# A Nanobody Against TnpV, One Change at a Time

The target is the transposon-encoded protein TnpV from Lachnospiraceae; the sequence shown may be one domain of it.

Target sequence: MAGITGIQYREVDGLQYPVLEGTMSEETVMATLGKYGRMAARDLQENDPDRYGMMLLSGMLLPKMQEVQEQAETLHEEIAEKLVQAWMAQDNVNPYDTMKMTGLRTQAEMEAEEEVIREVIHQMR

The binder is a nanobody, numbered sequentially along the chain shown.

Starting binder sequence: QVQLVESGGGLVQAGGSLRLSCAASESLSNLVSMGWFRQAPGPEREFVATINLLIDTTYYRNSVKGRFTISRDNAKNTVYLQMNNMKPEDTAVYYCAASRHLGVDDPDGWQYWGQGTQVTVSS

Co-folded model of the target and the binder:
Amino acid sequence: MAGITGIQYREVDGLQYPVLEGTMSEETVMATLGKYGRMAARDLQENDPDRYGMMLLSGMLLPKMQEVQEQAETLHEEIAEKLVQAWMAQDNVNPYDTMKMTGLRTQAEMEAEEEVIREVIHQMR
Amino acid sequence: QVQLVESGGGLVQAGGSLRLSCAASESLSNLVSMGWFRQAPGPEREFVATINLLIDTTYYRNSVKGRFTISRDNAKNTVYLQMNNMKPEDTAVYYCAASRHLGVDDPDGWQYWGQGTQVTVSS
Repeated sequence: MAGITGIQYREVDGLQYPVLEGTMSEETVMATLGKYGRMAARDLQENDPDRYGMMLLSGMLLPKMQEVQEQAETLHEEIAEKLVQAWMAQDNVNPYDTMKMTGLRTQAEMEAEEEVIREVIHQMR
Repeated sequence: QVQLVESGGGLVQAGGSLRLSCAASESLSNLVSMGWFRQAPGPEREFVATINLLIDTTYYRNSVKGRFTISRDNAKNTVYLQMNNMKPEDTAVYYCAASRHLGVDDPDGWQYWGQGTQVTVSS
């Protein structure tokens, strides 16, 4: 190959990096990811900025963060569902009592998120 | 009210091992998380290990990773802390904790506490 054609640079964390032809911009990657994928990407950026930059510029950031996102979403749903079921049984909650069920789901979603962050997102560190 | 009873504490030489037990007065299915905290002379009770009873995931304080293992036995309503390669800095009163919520490394998030068991590691 005669050389890299069309090299452009962008600033990431105060440093200049080459943008490989055909790679997605950071903005497009973040807009494509869901909540957990964006959390994972930002956590990687804060804790390993050189790796983050290389993955972004090589085009691997999106597929890798989508993999983390899917793992996180799967674990989140498992934890949240198990919490709701455990609390319904423990408190004998009527599943047709919409106010109580909404309260349980809301709390379960909050606790599941905290656990997923600890078990999946922070495990990249 | 869930009662927790620790056992297995005592004196051990550095490099040795101890296994702590925490028996719950109810089935572990009535709980979501259990864990171990410790308090040395000084102001704060510190996190050691937790287990998420719903999915069997565990979390450890960095200084004990690879040396301590938390586990459970549902038939006995008991959680264990296996402590290997013990060091003098592991000397503390160890407390079992439990919750109907997912427990974290903050002691304020835990609902039920044992009375503690002394662990002393001689150099």

Every structure and every binding outcome here is computed by a model; none has been measured.

## Design 1: isoleucine 55 to leucine

Is the isoleucine 55 to leucine variant expected to keep, gain or lose binding to the target?

It is expected to keep it, at about the same strength, so the parent sequence stays as it was. Ile55 sits in CDR2 and packs against the target's Glu78 and Ile79. Leu55 packs against the same two residues and also reaches Lys82. The likely reason for the small effect is that one greasy side chain replaces another of the same size.

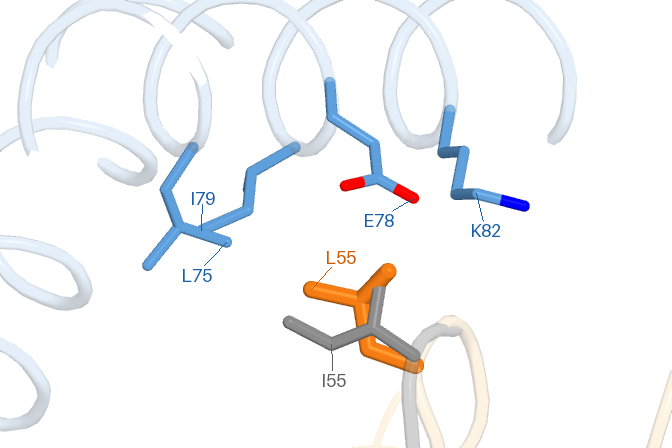
Close-up of isoleucine 55 to leucine, with the old side chain in gray, the new one in orange and the target's Leu75, Glu78, Ile79 and Lys82 in blue. Here and below, any dashes link polar atoms that lie close in one sampled model; the description keeps to bonds found in a majority of the models.

## Design 2: glutamate 26 to glutamine

Is glutamate 26 to glutamine a good idea or a bad idea for binding?

A good idea: predicted affinity rises, and the change is carried into the parent sequence. Residue 26, in CDR1, has no steady contact with the target before or after. Elsewhere, the binder's Tyr59 gains hydrogen bonds to the target's Glu115, Arg118 and Glu119, while Ile55 loses its packing on Glu78 and His101 its packing on Trp87. One possible reason is charge: the target surface here is rich in acids, and glutamine removes a negative charge from the binder.

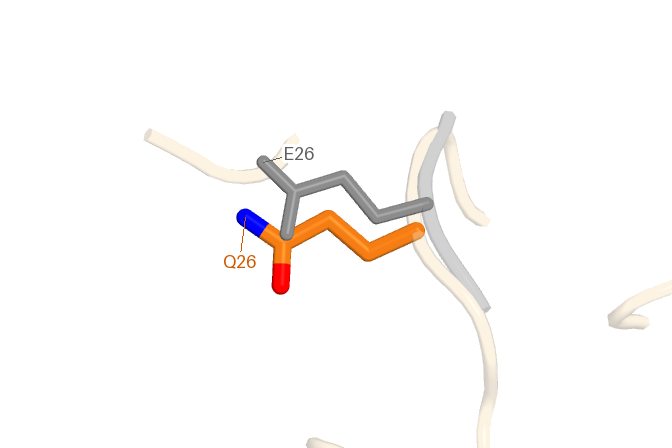
Close-up of glutamate 26 to glutamine, with the old binder laid onto the new pose; no target residue is close enough to be drawn.

## Design 3: tyrosine 59 to asparagine

True or false: tyrosine 59 to asparagine strengthens binding to the target.

True, binding is predicted to improve, and asparagine 59 joins the parent sequence. Tyr59, in CDR2, hydrogen-bonds to the target's Glu115, Arg118 and Glu119 and packs on Arg118. Asn59 makes no steady contact with the target at all. The contacts therefore don't explain the gain; if anything they point the other way. They also caution against crediting the previous improvement to the tyrosine's new hydrogen bonds.

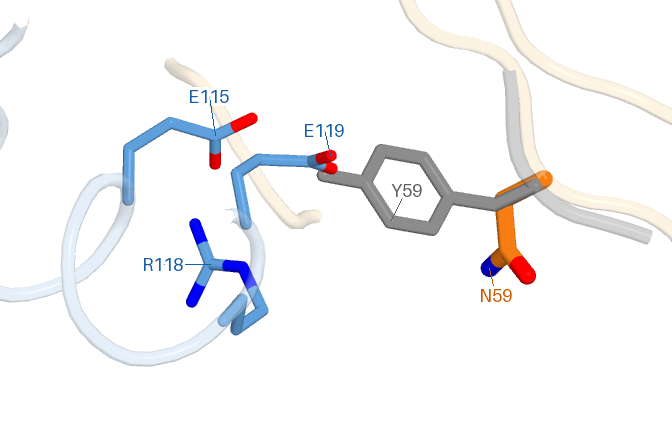
Close-up of tyrosine 59 to asparagine, with the target's Glu115, Arg118 and Glu119 drawn.

## Design 4: leucine 102 to asparagine

How would you characterise the impact of leucine 102 to asparagine on the bound state?

The bound state is predicted to be strongly destabilised, and the parent sequence is kept. Leu102, in CDR3, packs on the target's Leu83 and Glu115, while its backbone hydrogen-bonds to Glu111. Asn102 keeps that backbone bond and adds one from its side chain to the backbone of Glu111, but both packing contacts disappear. Asn52 also loses its hydrogen bond to Glu115. The extra hydrogen bond apparently doesn't repay the loss of a greasy side chain beside Leu83.

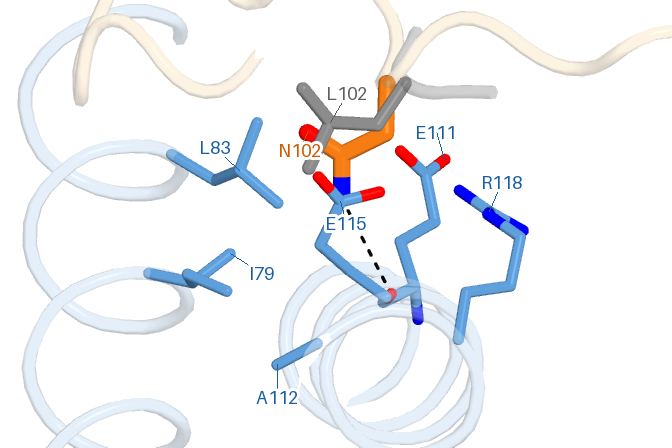
Close-up of leucine 102 to asparagine, with the target's Ile79, Leu83, Glu111, Ala112, Glu115 and Arg118 drawn.

## Design 5: threonine 58 to leucine

Consider threonine 58 to leucine. Does it raise, lower or preserve binding to the target?

It preserves it, by prediction, and the parent sequence doesn't change. Thr58 lies in CDR2 without a steady contact to the target, and Leu58 finds none either. A larger, greasier side chain probably counts for little where it has no target surface to cover.

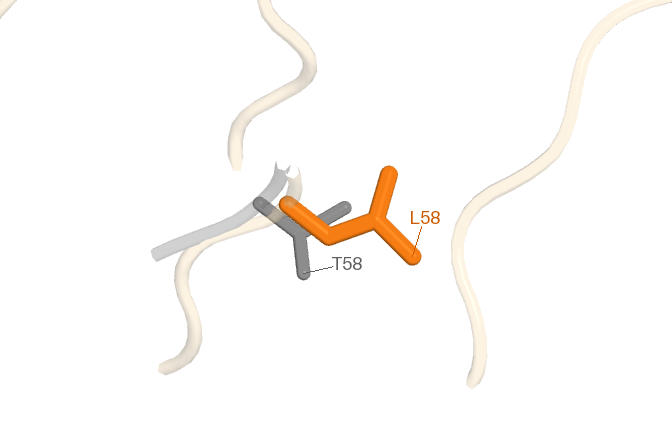
Close-up of threonine 58 to leucine; no target residue is close enough to be drawn.

## Design 6: asparagine 52 to glutamine

Is the asparagine 52 to glutamine variant expected to keep, gain or lose binding to the target?

It is likely to keep it, with predicted binding about the same, so asparagine remains in the parent sequence. Asn52, in CDR2, hydrogen-bonds to the target's Glu115. Gln52 retains that bond and packs on Glu115 as well. The two side chains carry the same amide group, and the longer one seems able to do the same job. Small contact gains and losses at neighboring binder residues leave no clear balance.

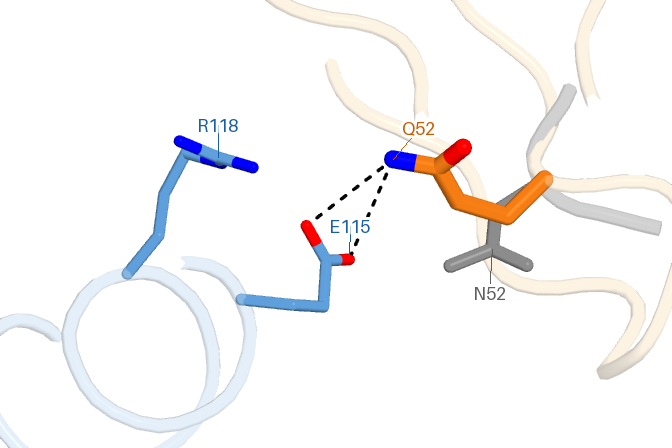
Close-up of asparagine 52 to glutamine, with the target's Glu115 and Arg118 drawn.

## Design 7: histidine 101 to tyrosine

Is histidine 101 to tyrosine a good idea or a bad idea for binding?

A bad idea; predicted binding drops sharply, and the parent sequence keeps its histidine. His101, in CDR3, hydrogen-bonds to the target's Glu111 and packs against it. Tyr101 still packs on Glu111 and adds Trp87, but the hydrogen bond is gone. Losing that polar link to an acidic residue plausibly costs more than the added aromatic contact returns.

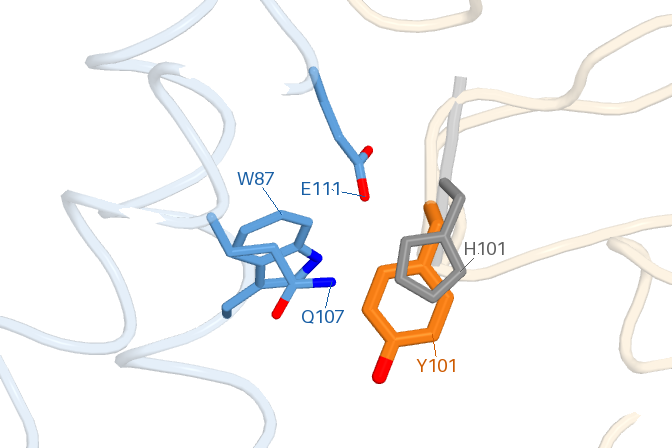
Close-up of histidine 101 to tyrosine, with the target's Trp87, Gln107 and Glu111 drawn.

## Design 8: leucine 102 to proline

True or false: leucine 102 to proline strengthens binding to the target.

False; binding is predicted to be essentially unchanged, and leucine 102 stays in the parent sequence. Pro102 loses the packing on the target's Leu83 and the backbone hydrogen bond to Glu111, yet still packs on Glu115. Asparagine at this position kept the backbone bond, lost the packing and fared far worse. Together the two suggest that nonpolar packing on Glu115 matters more here than the bond to Glu111.

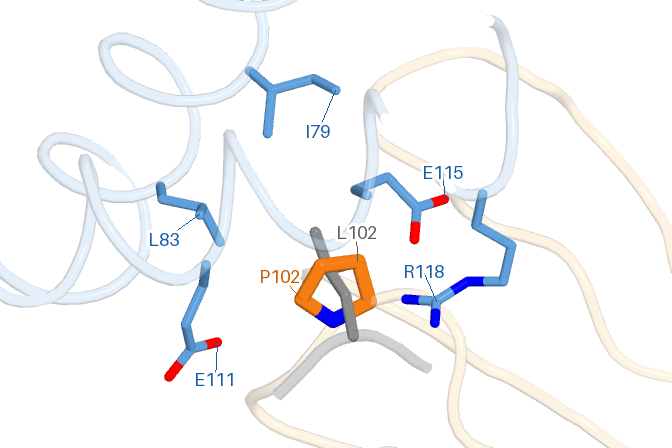
Close-up of leucine 102 to proline, with the target's Ile79, Leu83, Glu111, Glu115 and Arg118 drawn.

## Design 9: tryptophan 110 to phenylalanine

How would you characterise the impact of tryptophan 110 to phenylalanine on the bound state?

The bound state is predicted to be stabilised, and phenylalanine 110 enters the parent sequence. Residue 110 belongs to CDR3 but has no steady contact with the target, as tryptophan or as phenylalanine. The change keeps an aromatic ring while making it smaller. No contact accounts for the improvement, so any effect is presumably indirect.

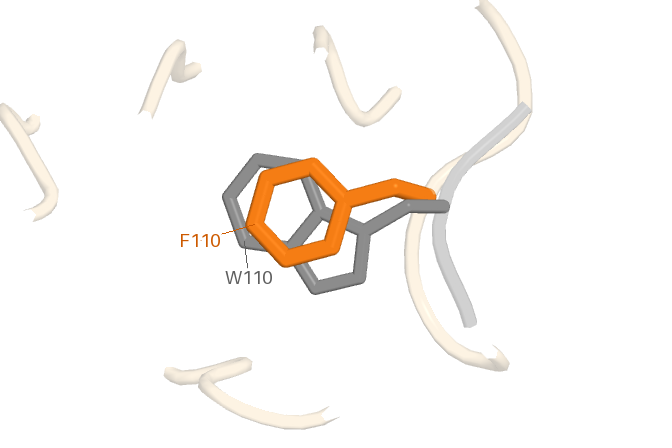
Close-up of tryptophan 110 to phenylalanine; no target residue is close enough to be drawn.

## Design 10: arginine 100 to tyrosine

Consider arginine 100 to tyrosine. Does it raise, lower or preserve binding to the target?

It lowers it, by a large predicted margin, so the parent sequence keeps arginine. Arg100, in CDR3, forms a salt bridge with the target's Asp91, a hydrogen bond to Gln90 and a backbone hydrogen bond to Trp87. Tyr100 keeps only the backbone bond and packs on Gln90. Asn30 also loses its contacts with Ala89 and Gln90. A neutral ring can't replace a positive charge facing an aspartate, which probably explains much of the loss.

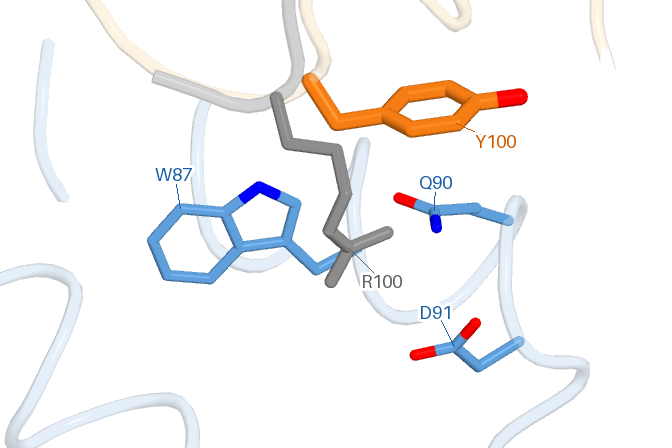
Close-up of arginine 100 to tyrosine, with the target's Trp87, Gln90 and Asp91 drawn.

## Design 11: leucine 102 to valine

Is the leucine 102 to valine variant expected to keep, gain or lose binding to the target?

It is likely to lose a great deal of binding, and the parent sequence holds on to leucine. Val102 keeps the backbone hydrogen bond to the target's Glu111 but no longer packs on Leu83 or Glu115. Valine is greasy too, so polarity isn't the issue; its shorter side chain probably falls short of the surface that leucine covers.

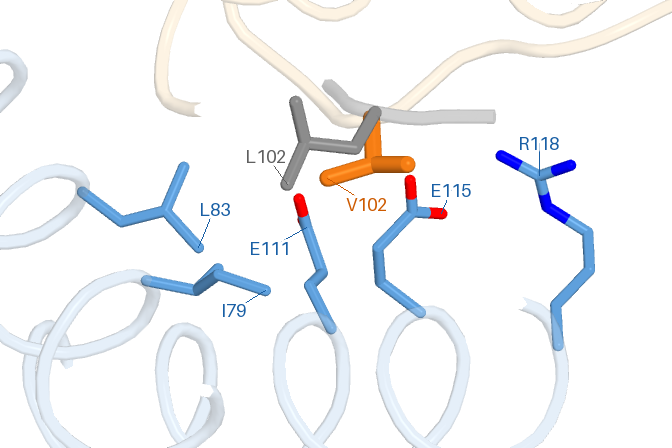
Close-up of leucine 102 to valine, with the target's Ile79, Leu83, Glu111, Glu115 and Arg118 drawn.

## Design 12: arginine 100 to aspartate

Is arginine 100 to aspartate a good idea or a bad idea for binding?

A bad idea; predicted binding falls heavily, and the parent sequence is unchanged. Asp100 retains the backbone hydrogen bond to the target's Trp87 but loses the side-chain bond to Gln90 and the salt bridge with Asp91. It also reverses the charge, so a negative side chain now sits near the negative Asp91, where repulsion is likely.

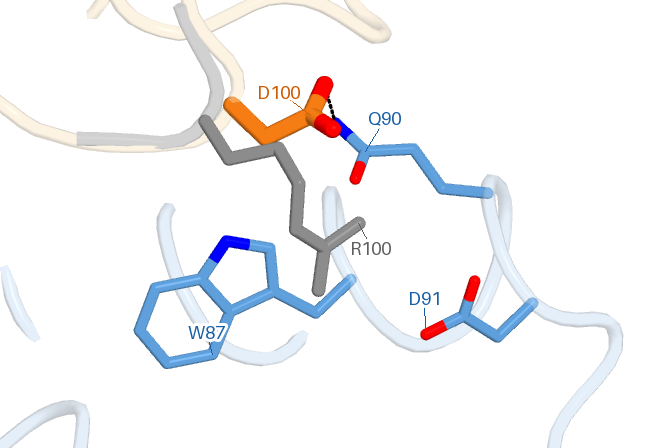
Close-up of arginine 100 to aspartate, with the target's Trp87, Gln90 and Asp91 drawn.

## Design 13: glycine 103 to threonine

True or false: glycine 103 to threonine strengthens binding to the target.

False; binding is predicted to get weaker, and glycine stays in the parent sequence. Gly103, in CDR3, only grazes the target's Glu115 and Arg118, and Thr103 has no steady contact. Meanwhile Asn30 loses its packing on Ala89 and its backbone hydrogen bond to Gln90, though three CDR3 neighbors gain packing. Glycine is the smallest and most flexible residue, so a bulkier one may disturb the loop.

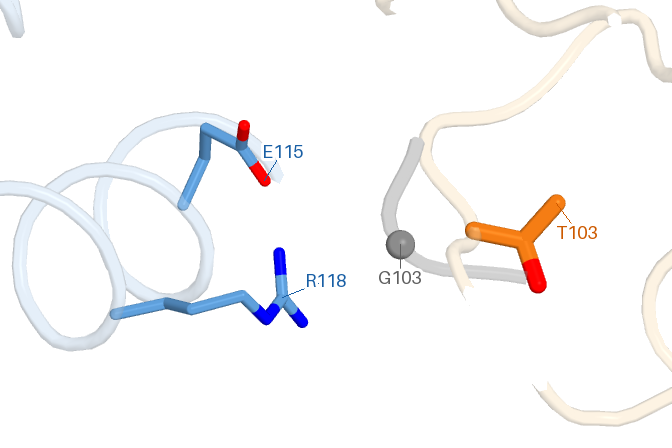
Close-up of glycine 103 to threonine, with the target's Glu115 and Arg118 drawn.

## Design 14: valine 32 to isoleucine

How would you characterise the impact of valine 32 to isoleucine on the bound state?

The bound state is predicted to be strongly destabilised, and valine remains in the parent sequence. Val32, in CDR1, packs on the target's Leu83, and Ile32 does the same. Nearby, Asn30 loses its packing on Ala89 while other binder residues gain contacts. The contacts don't account for so large a drop; perhaps there is little room for a bigger side chain.

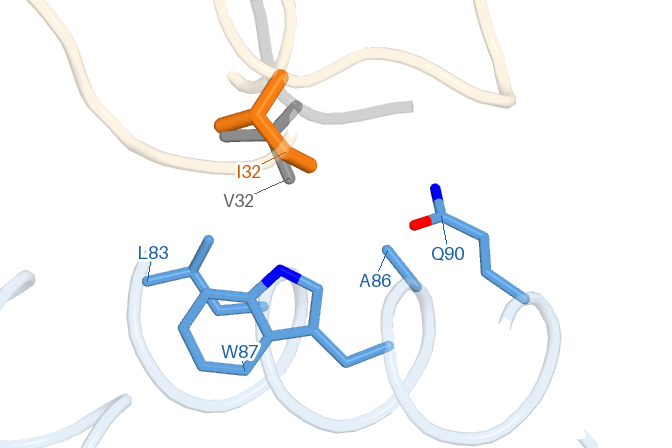
Close-up of valine 32 to isoleucine, with the target's Leu83, Ala86, Trp87 and Gln90 drawn.

## Design 15: leucine 54 to glutamine

Consider leucine 54 to glutamine. Does it raise, lower or preserve binding to the target?

It lowers it, according to the prediction, and the parent sequence keeps leucine. Leu54, in CDR2, packs on the target's Lys82 and Leu83 and makes a backbone hydrogen bond to Lys82. Gln54 makes exactly the same contacts. The difference may lie in their quality: a polar side chain is a poorer partner for Leu83 than a greasy one.

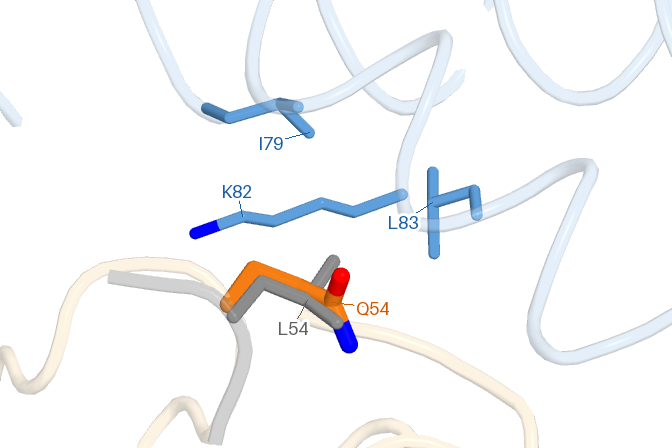
Close-up of leucine 54 to glutamine, with the target's Ile79, Lys82 and Leu83 drawn.

## Design 16: arginine 100 to alanine

Is the arginine 100 to alanine variant expected to keep, gain or lose binding to the target?

It is likely to lose much of it, so arginine stays in the parent sequence. Ala100 keeps the backbone hydrogen bond to the target's Trp87, but the bond to Gln90 and the salt bridge with Asp91 vanish. Alanine adds neither bulk nor opposing charge, which suggests that the missing arginine side chain is itself the main loss.

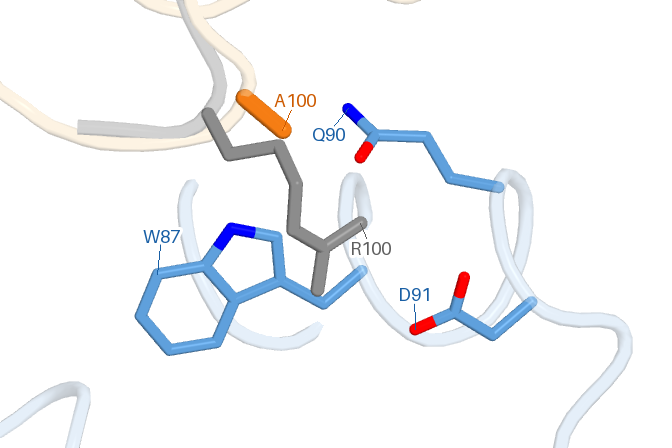
Close-up of arginine 100 to alanine, with the target's Trp87, Gln90 and Asp91 drawn.

## What this target wants from a binder

The best design overall carries glutamine 26, asparagine 59 and phenylalanine 110, and is predicted to bind far better than the starting one.

Final binder sequence: QVQLVESGGGLVQAGGSLRLSCAASQSLSNLVSMGWFRQAPGPEREFVATINLLIDTTNYRNSVKGRFTISRDNAKNTVYLQMNNMKPEDTAVYYCAASRHLGVDDPDGFQYWGQGTQVTVSS

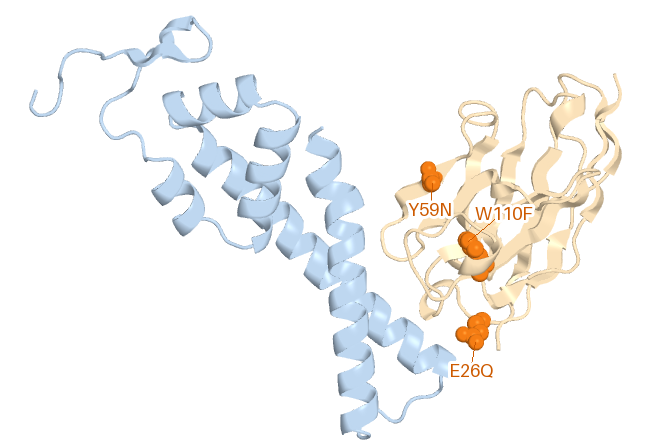
The whole final complex, with the target in pale blue, the binder in pale orange and the side chains that differ from the start as orange spheres.

The predictions favor a long, positively charged side chain at position 100, where arginine meets the target's Asp91 and Gln90; tyrosine, aspartate and alanine all fare far worse. At 101 they favor histidine, bonded to Glu111, over tyrosine. Position 102 wants a nonpolar side chain that packs on Glu115: leucine and proline do, while valine and asparagine don't and pay heavily.

Around Leu83, the predictions favor leucine over glutamine at 54 and valine over the bulkier isoleucine at 32. Position 55 accepts either isoleucine or leucine, and position 52 either asparagine or glutamine, since both amides reach Glu115. Glycine suits 103 better than threonine does.

The three changes that help are all at positions without a steady target contact in the final design, and their benefit isn't explained by contacts. Removing a negative charge at 26 fits an acidic target surface, but that remains an inference. What to avoid is clearer: losing arginine 100's charge, losing the packing at 102, and assuming that more contacts always mean stronger predicted binding.